Minibinder design against a Vulcanimicrobiota acylphosphatase

The target was acylphosphatase from Vulcanimicrobiota bacterium.

Target sequence: MRERRNVRIRGGVQGVFFRATVRRIASRYDVHGFVRNVGTDVVEIEAEGAAEVVNAFIADVLAHPPPGARIDDLRSEAVAVLRETGFCVKADLRMRAGE

Starting binder sequence: QKEMELEVPFKIALKFLSDFFSELSKLGLDKRSYRIRITREEGGFKLKIISEPSESEEEREKEEEIWKRIKEILKELEKEVQ

Co-folded model of the target and the binder:
């Protein structure tokens, strides 16, 4: 069964090669989606594929964070399938400063 | 709205996350009705499971079964820590 999962990881997770680590791990799985920074302290992952493959990919990412990463809050939920192809690093989603 | 929360070591919370989504698949439940949150706290991590209650009587029976399974999984994982 095809599944898409959204995972948000908050903590000391930016500036420690987290996105690159996630992209590298993704290359070993048949998953599609993205990883990106959100604000100053969140990494967001969306992964789509066979349910067991998505589950294994997420477990691998969470068990092997890059050196220096610290996870303080984690949210995981199933979301609608988008039939996306490929796995990429997306542009940061920033909070606008008061400009 | 049903929810459960408890304090567990991080490794246990991660194993629960993996097992939980697998169990939802086995029972044919809508995974989108469930959300898992794991938060660092002073003595460990807080694991929180949240579901949207179903208005269908058929799905309510399945929900009761998943909540029983959740408790069983957590009980088994707690034995592994002791």
């Amino acid at each position: 069964m095809r599944e898409r999962r959204n995972v948000r990881i908050r903590g000391g997770v930016q500036g420690v090669f987290f996105r690159a680590t996630v992209r590298r791990i993704a290359s070993r799985y048949d998953v599609h989606g993205f990883v990106r920074n959100v604000g100053t302290d969140v990494v967001e992952i969306e992964a789509e594929g066979a349910a067991e493959v998505v589950n294994a990919f997420i477990a691998d990412v969470l068990a092997h964070p890059p050196p220096g990463a610290r996870i303080d809050d984690l949210r995981s939920e199933a979301v609608a399938v988008l039939r996306e192809t490929g796995f990429c690093v997306k542009a940061d989603l920033r909070m606008r400063a008061g400009e | 709205q049903k929810e459960m929360e408890l304090e567990v070591p991080f490794k246990i919370a991660l194993k629960f996350l993996s097992d939980f989504f697998s169990e939802l698949s086995k029972l044919g439940l809508d995974k989108r009705s469930y959300r898992i949150r794991i938060t660092r706290e002073e003595g460990g991590f807080k694991l929180k499971i949240i579901s949207e209650p179903s208005e269908s009587e058929e799905e309510r029976e399945k929900e009761e079964e998943i909540w029983k399974r959740i408790k069983e999984i957590l009980k088994e994982l707690e034995k592994e820590v002791q």

All structures and binding effects described here came from computation, and none was measured.

The first round made the swap p.Leu17Val in the binder's first helix, and the variant underperformed the starting design in silico. Leu17 had rested against the target's Ser76, whereas the shorter valine only grazed Arg5, Leu74 and Ser76. Hydrogen bonding to target Asn55 also moved from binder Ser18 to Ser22. Valine probably lacked the reach for this spot, and its branching close to the backbone suits a helix less well. The start remained the running best.

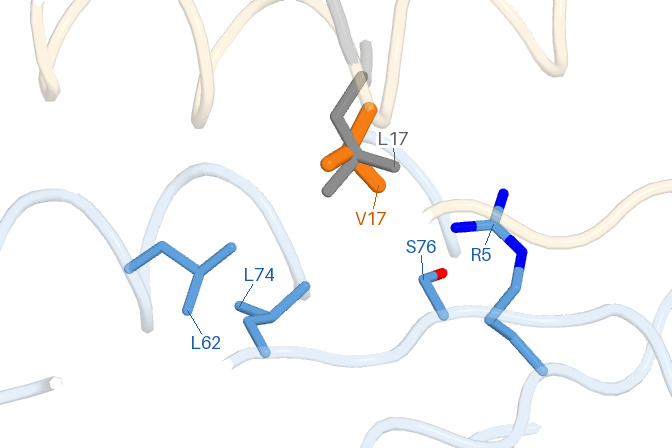
Close-up of p.Leu17Val with target Arg5, Leu62, Leu74 and Ser76, showing the old side chain in gray, the new one in orange and target residues in blue. Here and below, any dashes link polar atoms that lie close in one sampled model; the description keeps to bonds found in a majority of the models.

With p.Arg40Asp, in the binder's second strand, the design came out far behind in the prediction. Arg40 had paired its backbone with target Asp72, formed a salt bridge to the same residue and hydrogen-bonded to the backbone of Ile71. It also lay against target Arg70, despite their like charges. The variant could not be placed reliably on the target, plausibly because an attraction to Asp72 had become a repulsion.

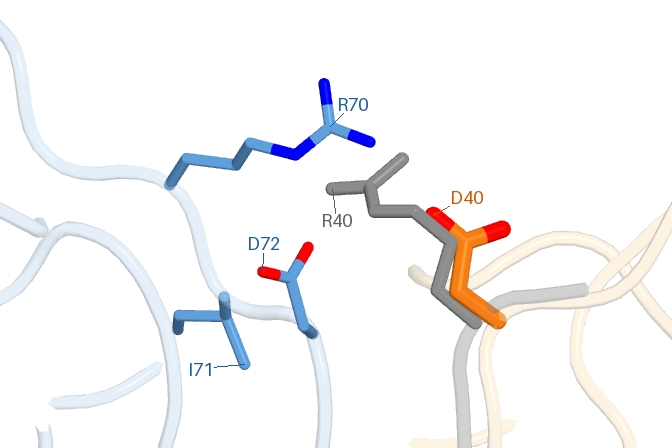
Close-up of p.Arg40Asp laid onto the earlier design's pose, with target Arg70, Ile71 and Asp72.

The swap p.Ile36His, earlier in the same strand, underperformed by a wide margin in silico. Ile36 had joined its backbone to that of target Ser76, as neighboring strands do in a sheet. With histidine, the binding arrangement was too uncertain to interpret. Isoleucine favors strands and buries well, so a polar ring may have unsettled the structure that presented this backbone to the target.

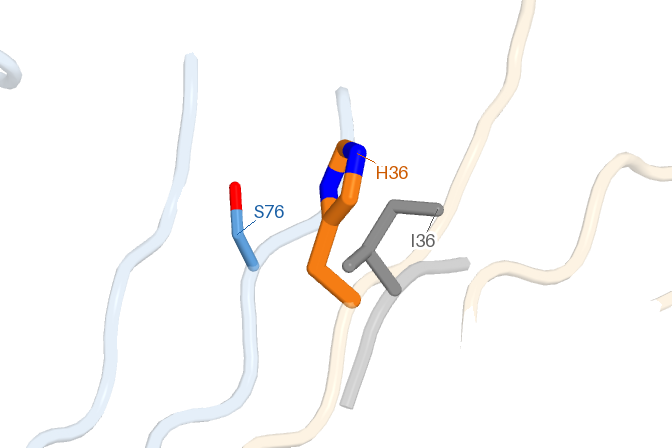
Close-up of p.Ile36His with target Ser76.

Next came p.Phe45Pro in the binder's third strand, which finished behind the running best in the prediction. Phe45 had only brushed target Ile71, and proline made no lasting contact. Elsewhere, binder Ser18 lost its hydrogen bonding to target Asn55. Proline has no backbone NH and restricts the chain's shape, so distortion of the binder's sheet seemed a likelier cause than the loss of so faint a contact.

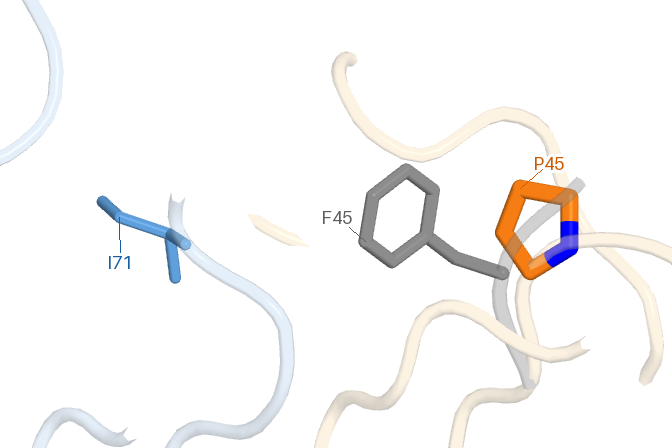
Close-up of p.Phe45Pro with target Ile71.

In the loop before the binder's second strand, p.Arg32Trp underperformed in silico. Arg32 had lain across target Ala78 and Ala80, but tryptophan did not settle on the target, and the whole binder shifted. Its Phe10 and Leu14 lost their packing on target Ile71 and Leu62, while its Leu17 and Phe21 picked up Leu62 and Asn55. The broad, rigid ring may have fitted poorly where a flexible chain had been.

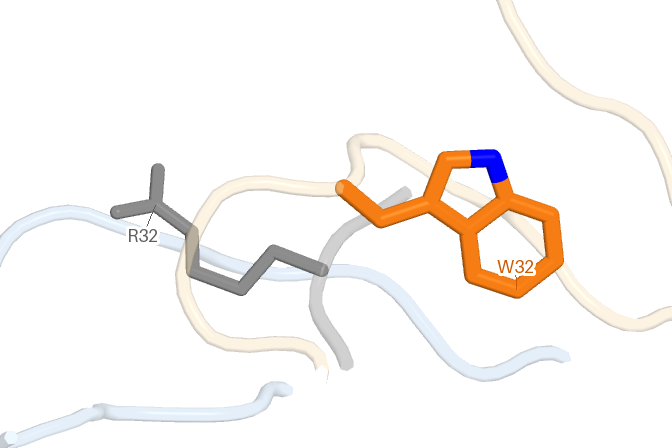
Close-up of p.Arg32Trp, with the old binder laid onto the new pose and no target residue near enough to be drawn.

The prediction put p.Leu17Ala behind the running best, which was still the starting design. Alanine gave up the leucine's packing on target Ser76 and kept no regular contact of its own. As with valine, neighboring Ser18 of the binder stopped hydrogen-bonding to target Asn55. This suggested that a full-length side chain here helped seat the helix.

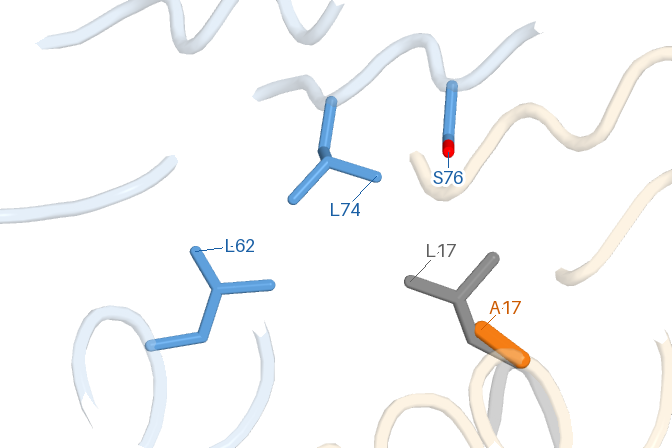
Close-up of p.Leu17Ala with target Leu62, Leu74 and Ser76.

The swap p.Arg35Lys, in the binder's second strand, outperformed the running best in silico. Arginine had simply leaned on target Glu77, and lysine kept that packing while adding a salt bridge. Since both are positively charged, the gain probably came from geometry, with the shorter lysine placing its charge nearer the carboxylate. Binder Arg37 also drew close to the like-charged target Arg75. The Lys35 design became the running best.

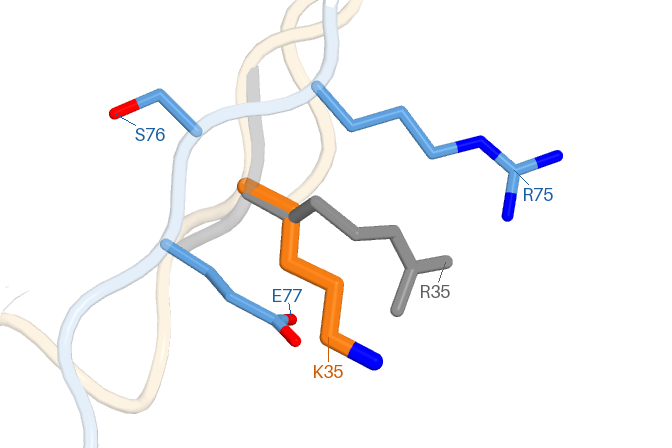
Close-up of p.Arg35Lys with target Arg75, Ser76 and Glu77.

Back in the first helix, p.Leu14Ile came out about level in the prediction. Leucine had packed against target Leu62, and isoleucine touched Ala63 as well, while binder Ser22 gained a hydrogen bond to target Asn55. Either hydrophobic side chain apparently served this patch, and the added contacts brought no clear benefit. Leu14 was kept.

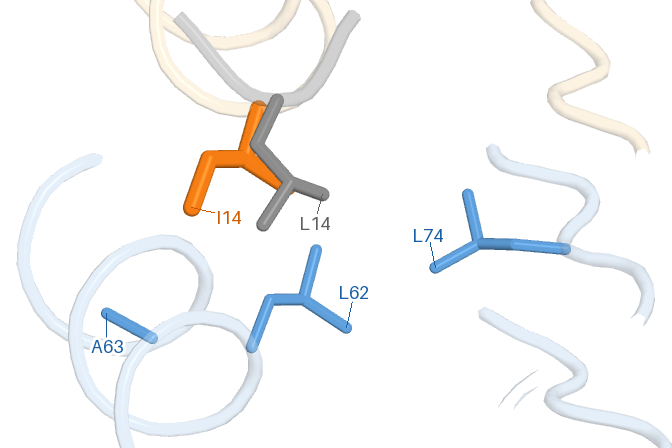
Close-up of p.Leu14Ile with target Leu62, Ala63 and Leu74.

A round with p.Arg37Ser, in the binder's second strand, left the design far behind in the prediction. Arg37 had formed a salt bridge with target Asp73 and lain along Arg75. Serine made only glancing contact with target Asp73, Leu74 and Arg75. The salt bridge and the long side chain's packing appeared to be worth much more than any relief from having two positive charges close together.

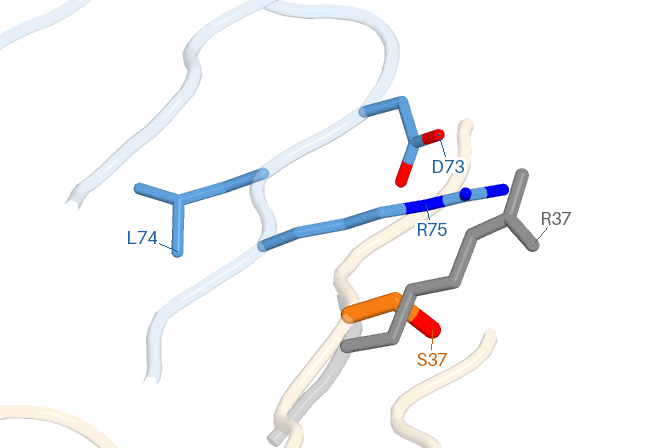
Close-up of p.Arg37Ser with target Asp73, Leu74 and Arg75.

With p.Phe21Tyr in the first helix, the binder came out ahead in the prediction. Phe21 had packed against target Arg5 and Ser76. Tyrosine stayed on Arg5 and hydrogen-bonded to both the side chain and the backbone of Ser76, although binder Leu17 lost its packing there. The added hydroxyl seemed to meet polar groups that phenylalanine could only cover. Tyr21 joined Lys35 in the running best.

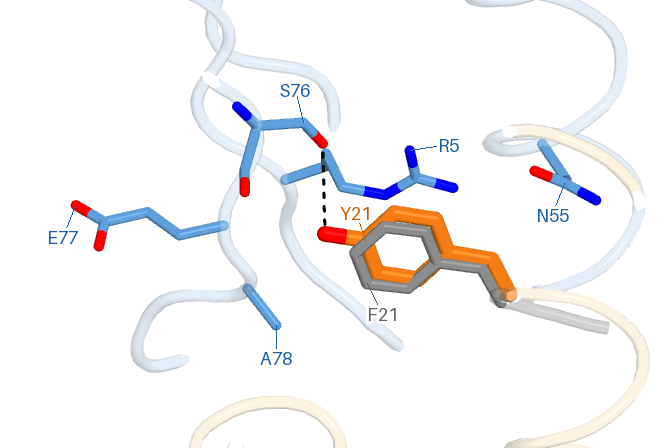
Close-up of p.Phe21Tyr with target Arg5, Asn55, Ser76, Glu77 and Ala78.

At the same position, p.Tyr21Trp underperformed the new running best in silico. Tryptophan spread over target Arg5, Glu77 and Ala78 but gave up the hydrogen bonds to Ser76. Binder Leu17 regained its packing on Ser76, while Lys31 lost its packing on target Glu3. A well-placed hydroxyl appeared to matter more here than a larger ring, and tyrosine stayed.

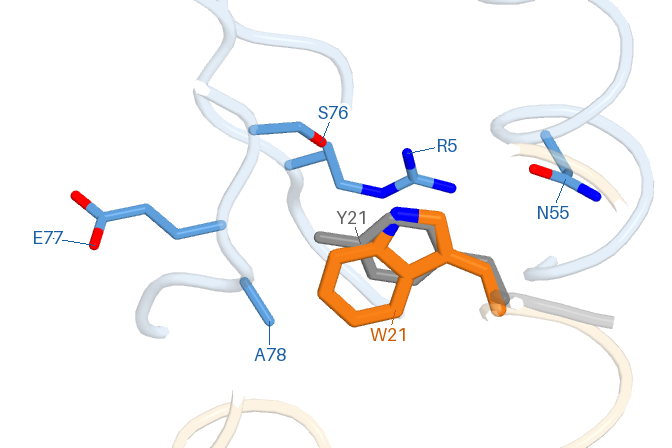
Close-up of p.Tyr21Trp with target Arg5, Asn55, Ser76, Glu77 and Ala78.

The swap p.Phe10Tyr, early in the first helix, made no real difference in silico. Phenylalanine had rested on target Ile71, whereas tyrosine hydrogen-bonded to the backbone of Leu62, and binder Leu14 gained contact with target Ala63. Trading hydrophobic packing for a polar contact seemed to be an even exchange, so Phe10 remained.

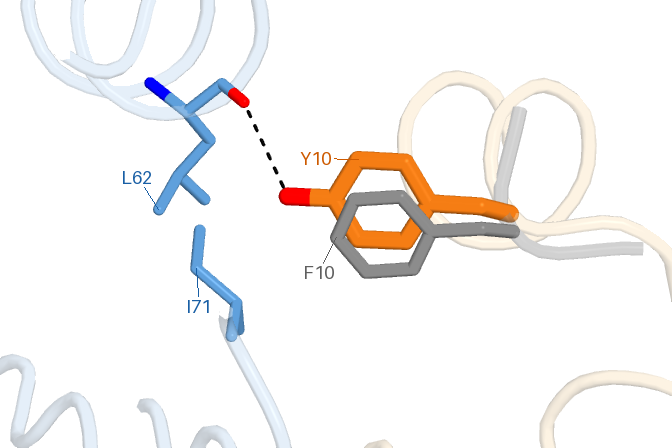
Close-up of p.Phe10Tyr with target Leu62 and Ile71.

In the binder's loop, p.Lys31Ile roughly matched the running best in the prediction. Lys31 had packed against target Glu3 and formed a salt bridge with it, while isoleucine stayed mostly clear of the target. Binder Lys35 also lost its salt bridge and Arg32 its packing on target Val79, but Tyr21 gained a hydrogen bond to the backbone of target Glu77. The contacts did not readily explain why these losses cost so little. The swap was not carried forward.

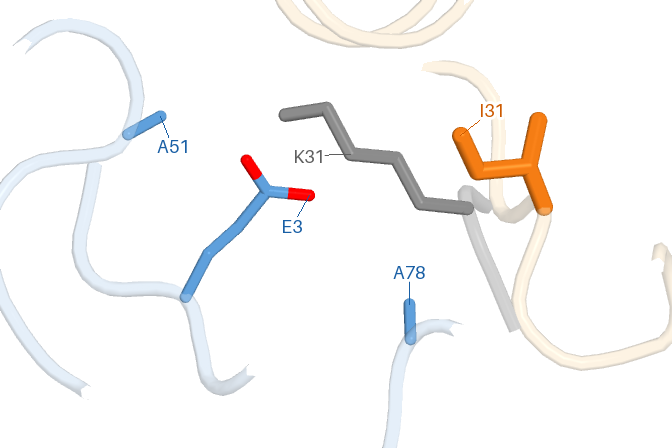
Close-up of p.Lys31Ile with target Glu3, Ala51 and Ala78.

The design carrying p.Ile38Phe, in the binder's second strand, underperformed heavily in silico. Phenylalanine paired its backbone with target Leu74 and packed against it, just as isoleucine had, so the contacts left the drop unexplained. One possibility was that the larger ring crowded the space between the binder's strand, its helix and the target.

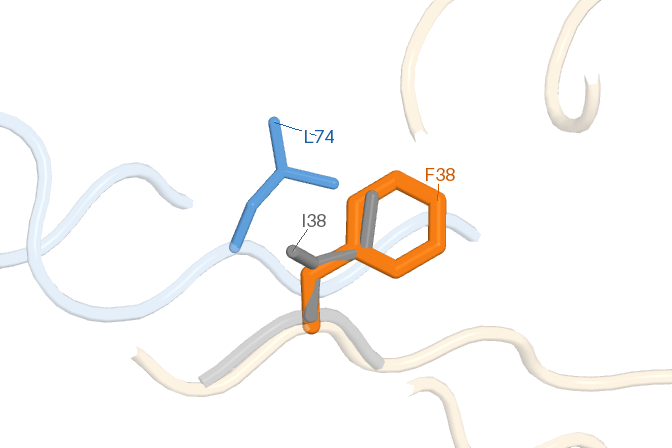
Close-up of p.Ile38Phe with target Leu74.

The loop swap p.Arg32Leu came out neither ahead nor behind in the prediction. In the running best, Arg32 lay against target Ala78 and Val79, and leucine covered the same residues. The contact therefore seemed to rely on arginine's hydrocarbon stem more than on its charge. Arg32 was retained.

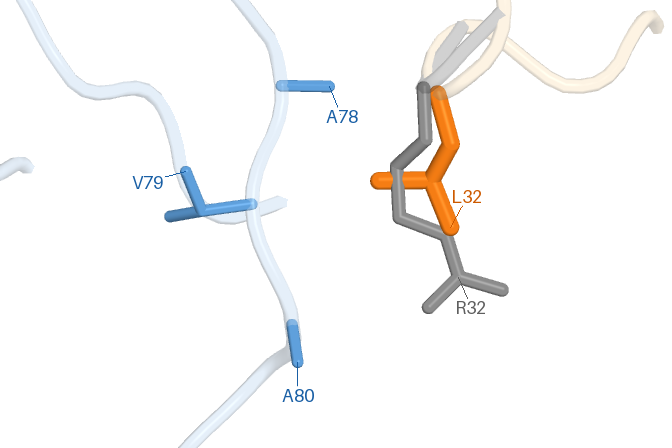
Close-up of p.Arg32Leu with target Ala78, Val79 and Ala80.

Another round at that position, p.Arg32Tyr, fell behind the running best in the prediction. Tyrosine also packed on target Ala78 and Val79, and binder Lys31 gained contact with Ala78, so no lost contact accounted for the result. Taken with tryptophan and leucine, it suggested that this loop site tolerated aliphatic chains better than aromatic rings.

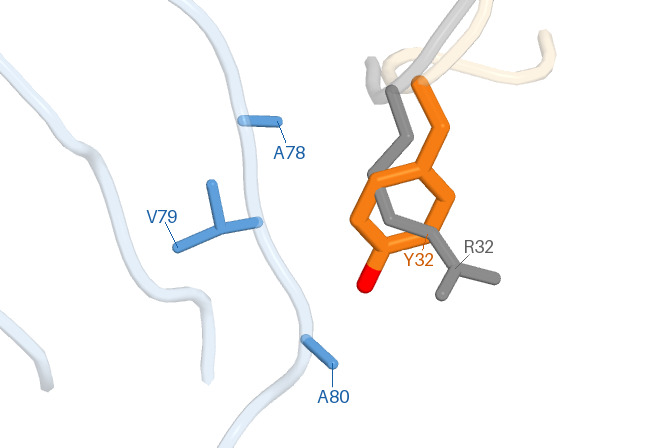
Close-up of p.Arg32Tyr with target Ala78, Val79 and Ala80.

In the binder's third strand, p.Phe45Ala outperformed the running best in silico. Alanine gave up the phenylalanine's faint touch on target Ile71 and had no regular target contact, so the benefit was presumably indirect. Binder Leu17 returned to target Ser76 and Ser18 gained a hydrogen bond to the backbone of target Asn55, while Leu14 left target Leu62. Removing bulk may have let the helix settle differently, and alanine, unlike proline, preserved a normal backbone. Ala45 entered the running best alongside Tyr21 and Lys35.

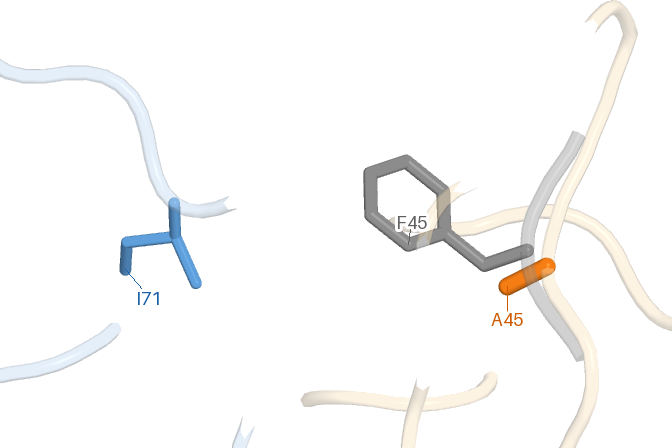
Close-up of p.Phe45Ala with target Ile71.

On this updated background, p.Leu17Ala came out far behind in the prediction. The leucine's packing on target Ser76 gave way to marginal contact with Arg5 and Leu74. Binder Ser18 lost its hydrogen bonds to target Asn55, and Tyr21 lost its bond to the side chain of Ser76. The penalty was larger than in the starting design, perhaps because Leu17 now also helped hold the tyrosine in position.

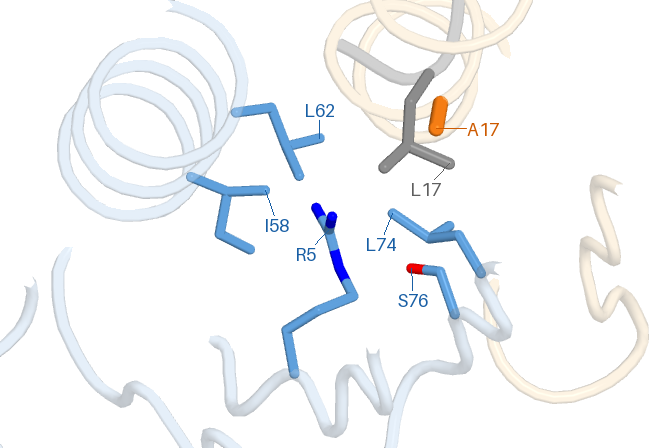
Close-up of p.Leu17Ala with target Arg5, Ile58, Leu62, Leu74 and Ser76.

The best design overall carried p.Phe21Tyr, p.Arg35Lys and p.Phe45Ala. It far outperformed the start in silico, and its interface was predicted with confidence.

Final binder sequence: QKEMELEVPFKIALKFLSDFYSELSKLGLDKRSYKIRITREEGGAKLKIISEPSESEEEREKEEEIWKRIKEILKELEKEVQ

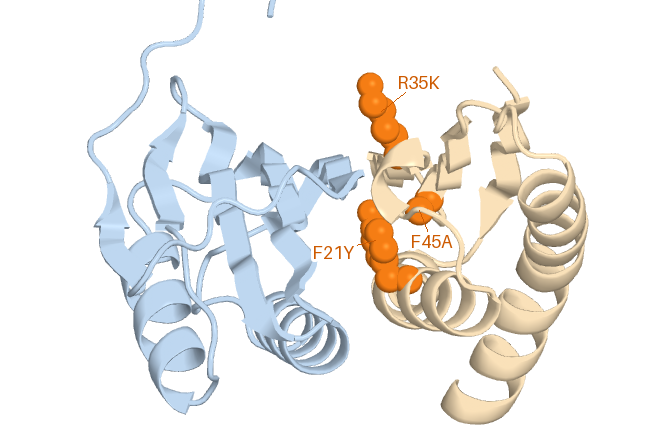
The whole final complex, with the target in pale blue, the binder in pale orange and the side chains that differ from the start as orange spheres.

For this target, the predictions favored a binder strand that paired through positions 36, 38 and 40 with the backbone of target Ser76, Leu74 and Asp72. Isoleucine was preferred to histidine at 36 and to phenylalanine at 38. The strand's long, positive side chains matched a row of acidic target residues, with Lys35 at Glu77, Arg37 at Asp73 and Arg40 at Asp72. Serine at 37 and aspartate at 40 were among the costliest swaps in the predictions.

In the binder's helix, the predictions favored leucine over smaller residues at 17, and tyrosine at 21, where the ring met target Arg5 and the hydroxyl could reach Ser76. Ser18 and Ser22 supplied modelled hydrogen bonds to target Asn55. There was more freedom elsewhere, with phenylalanine or tyrosine accepted at 10, leucine or isoleucine at 14, lysine or isoleucine at 31, and arginine or leucine at 32. Alanine was favored at 45, just off the interface. The predictions argued against proline there, aromatic rings at 32 and tryptophan at 21.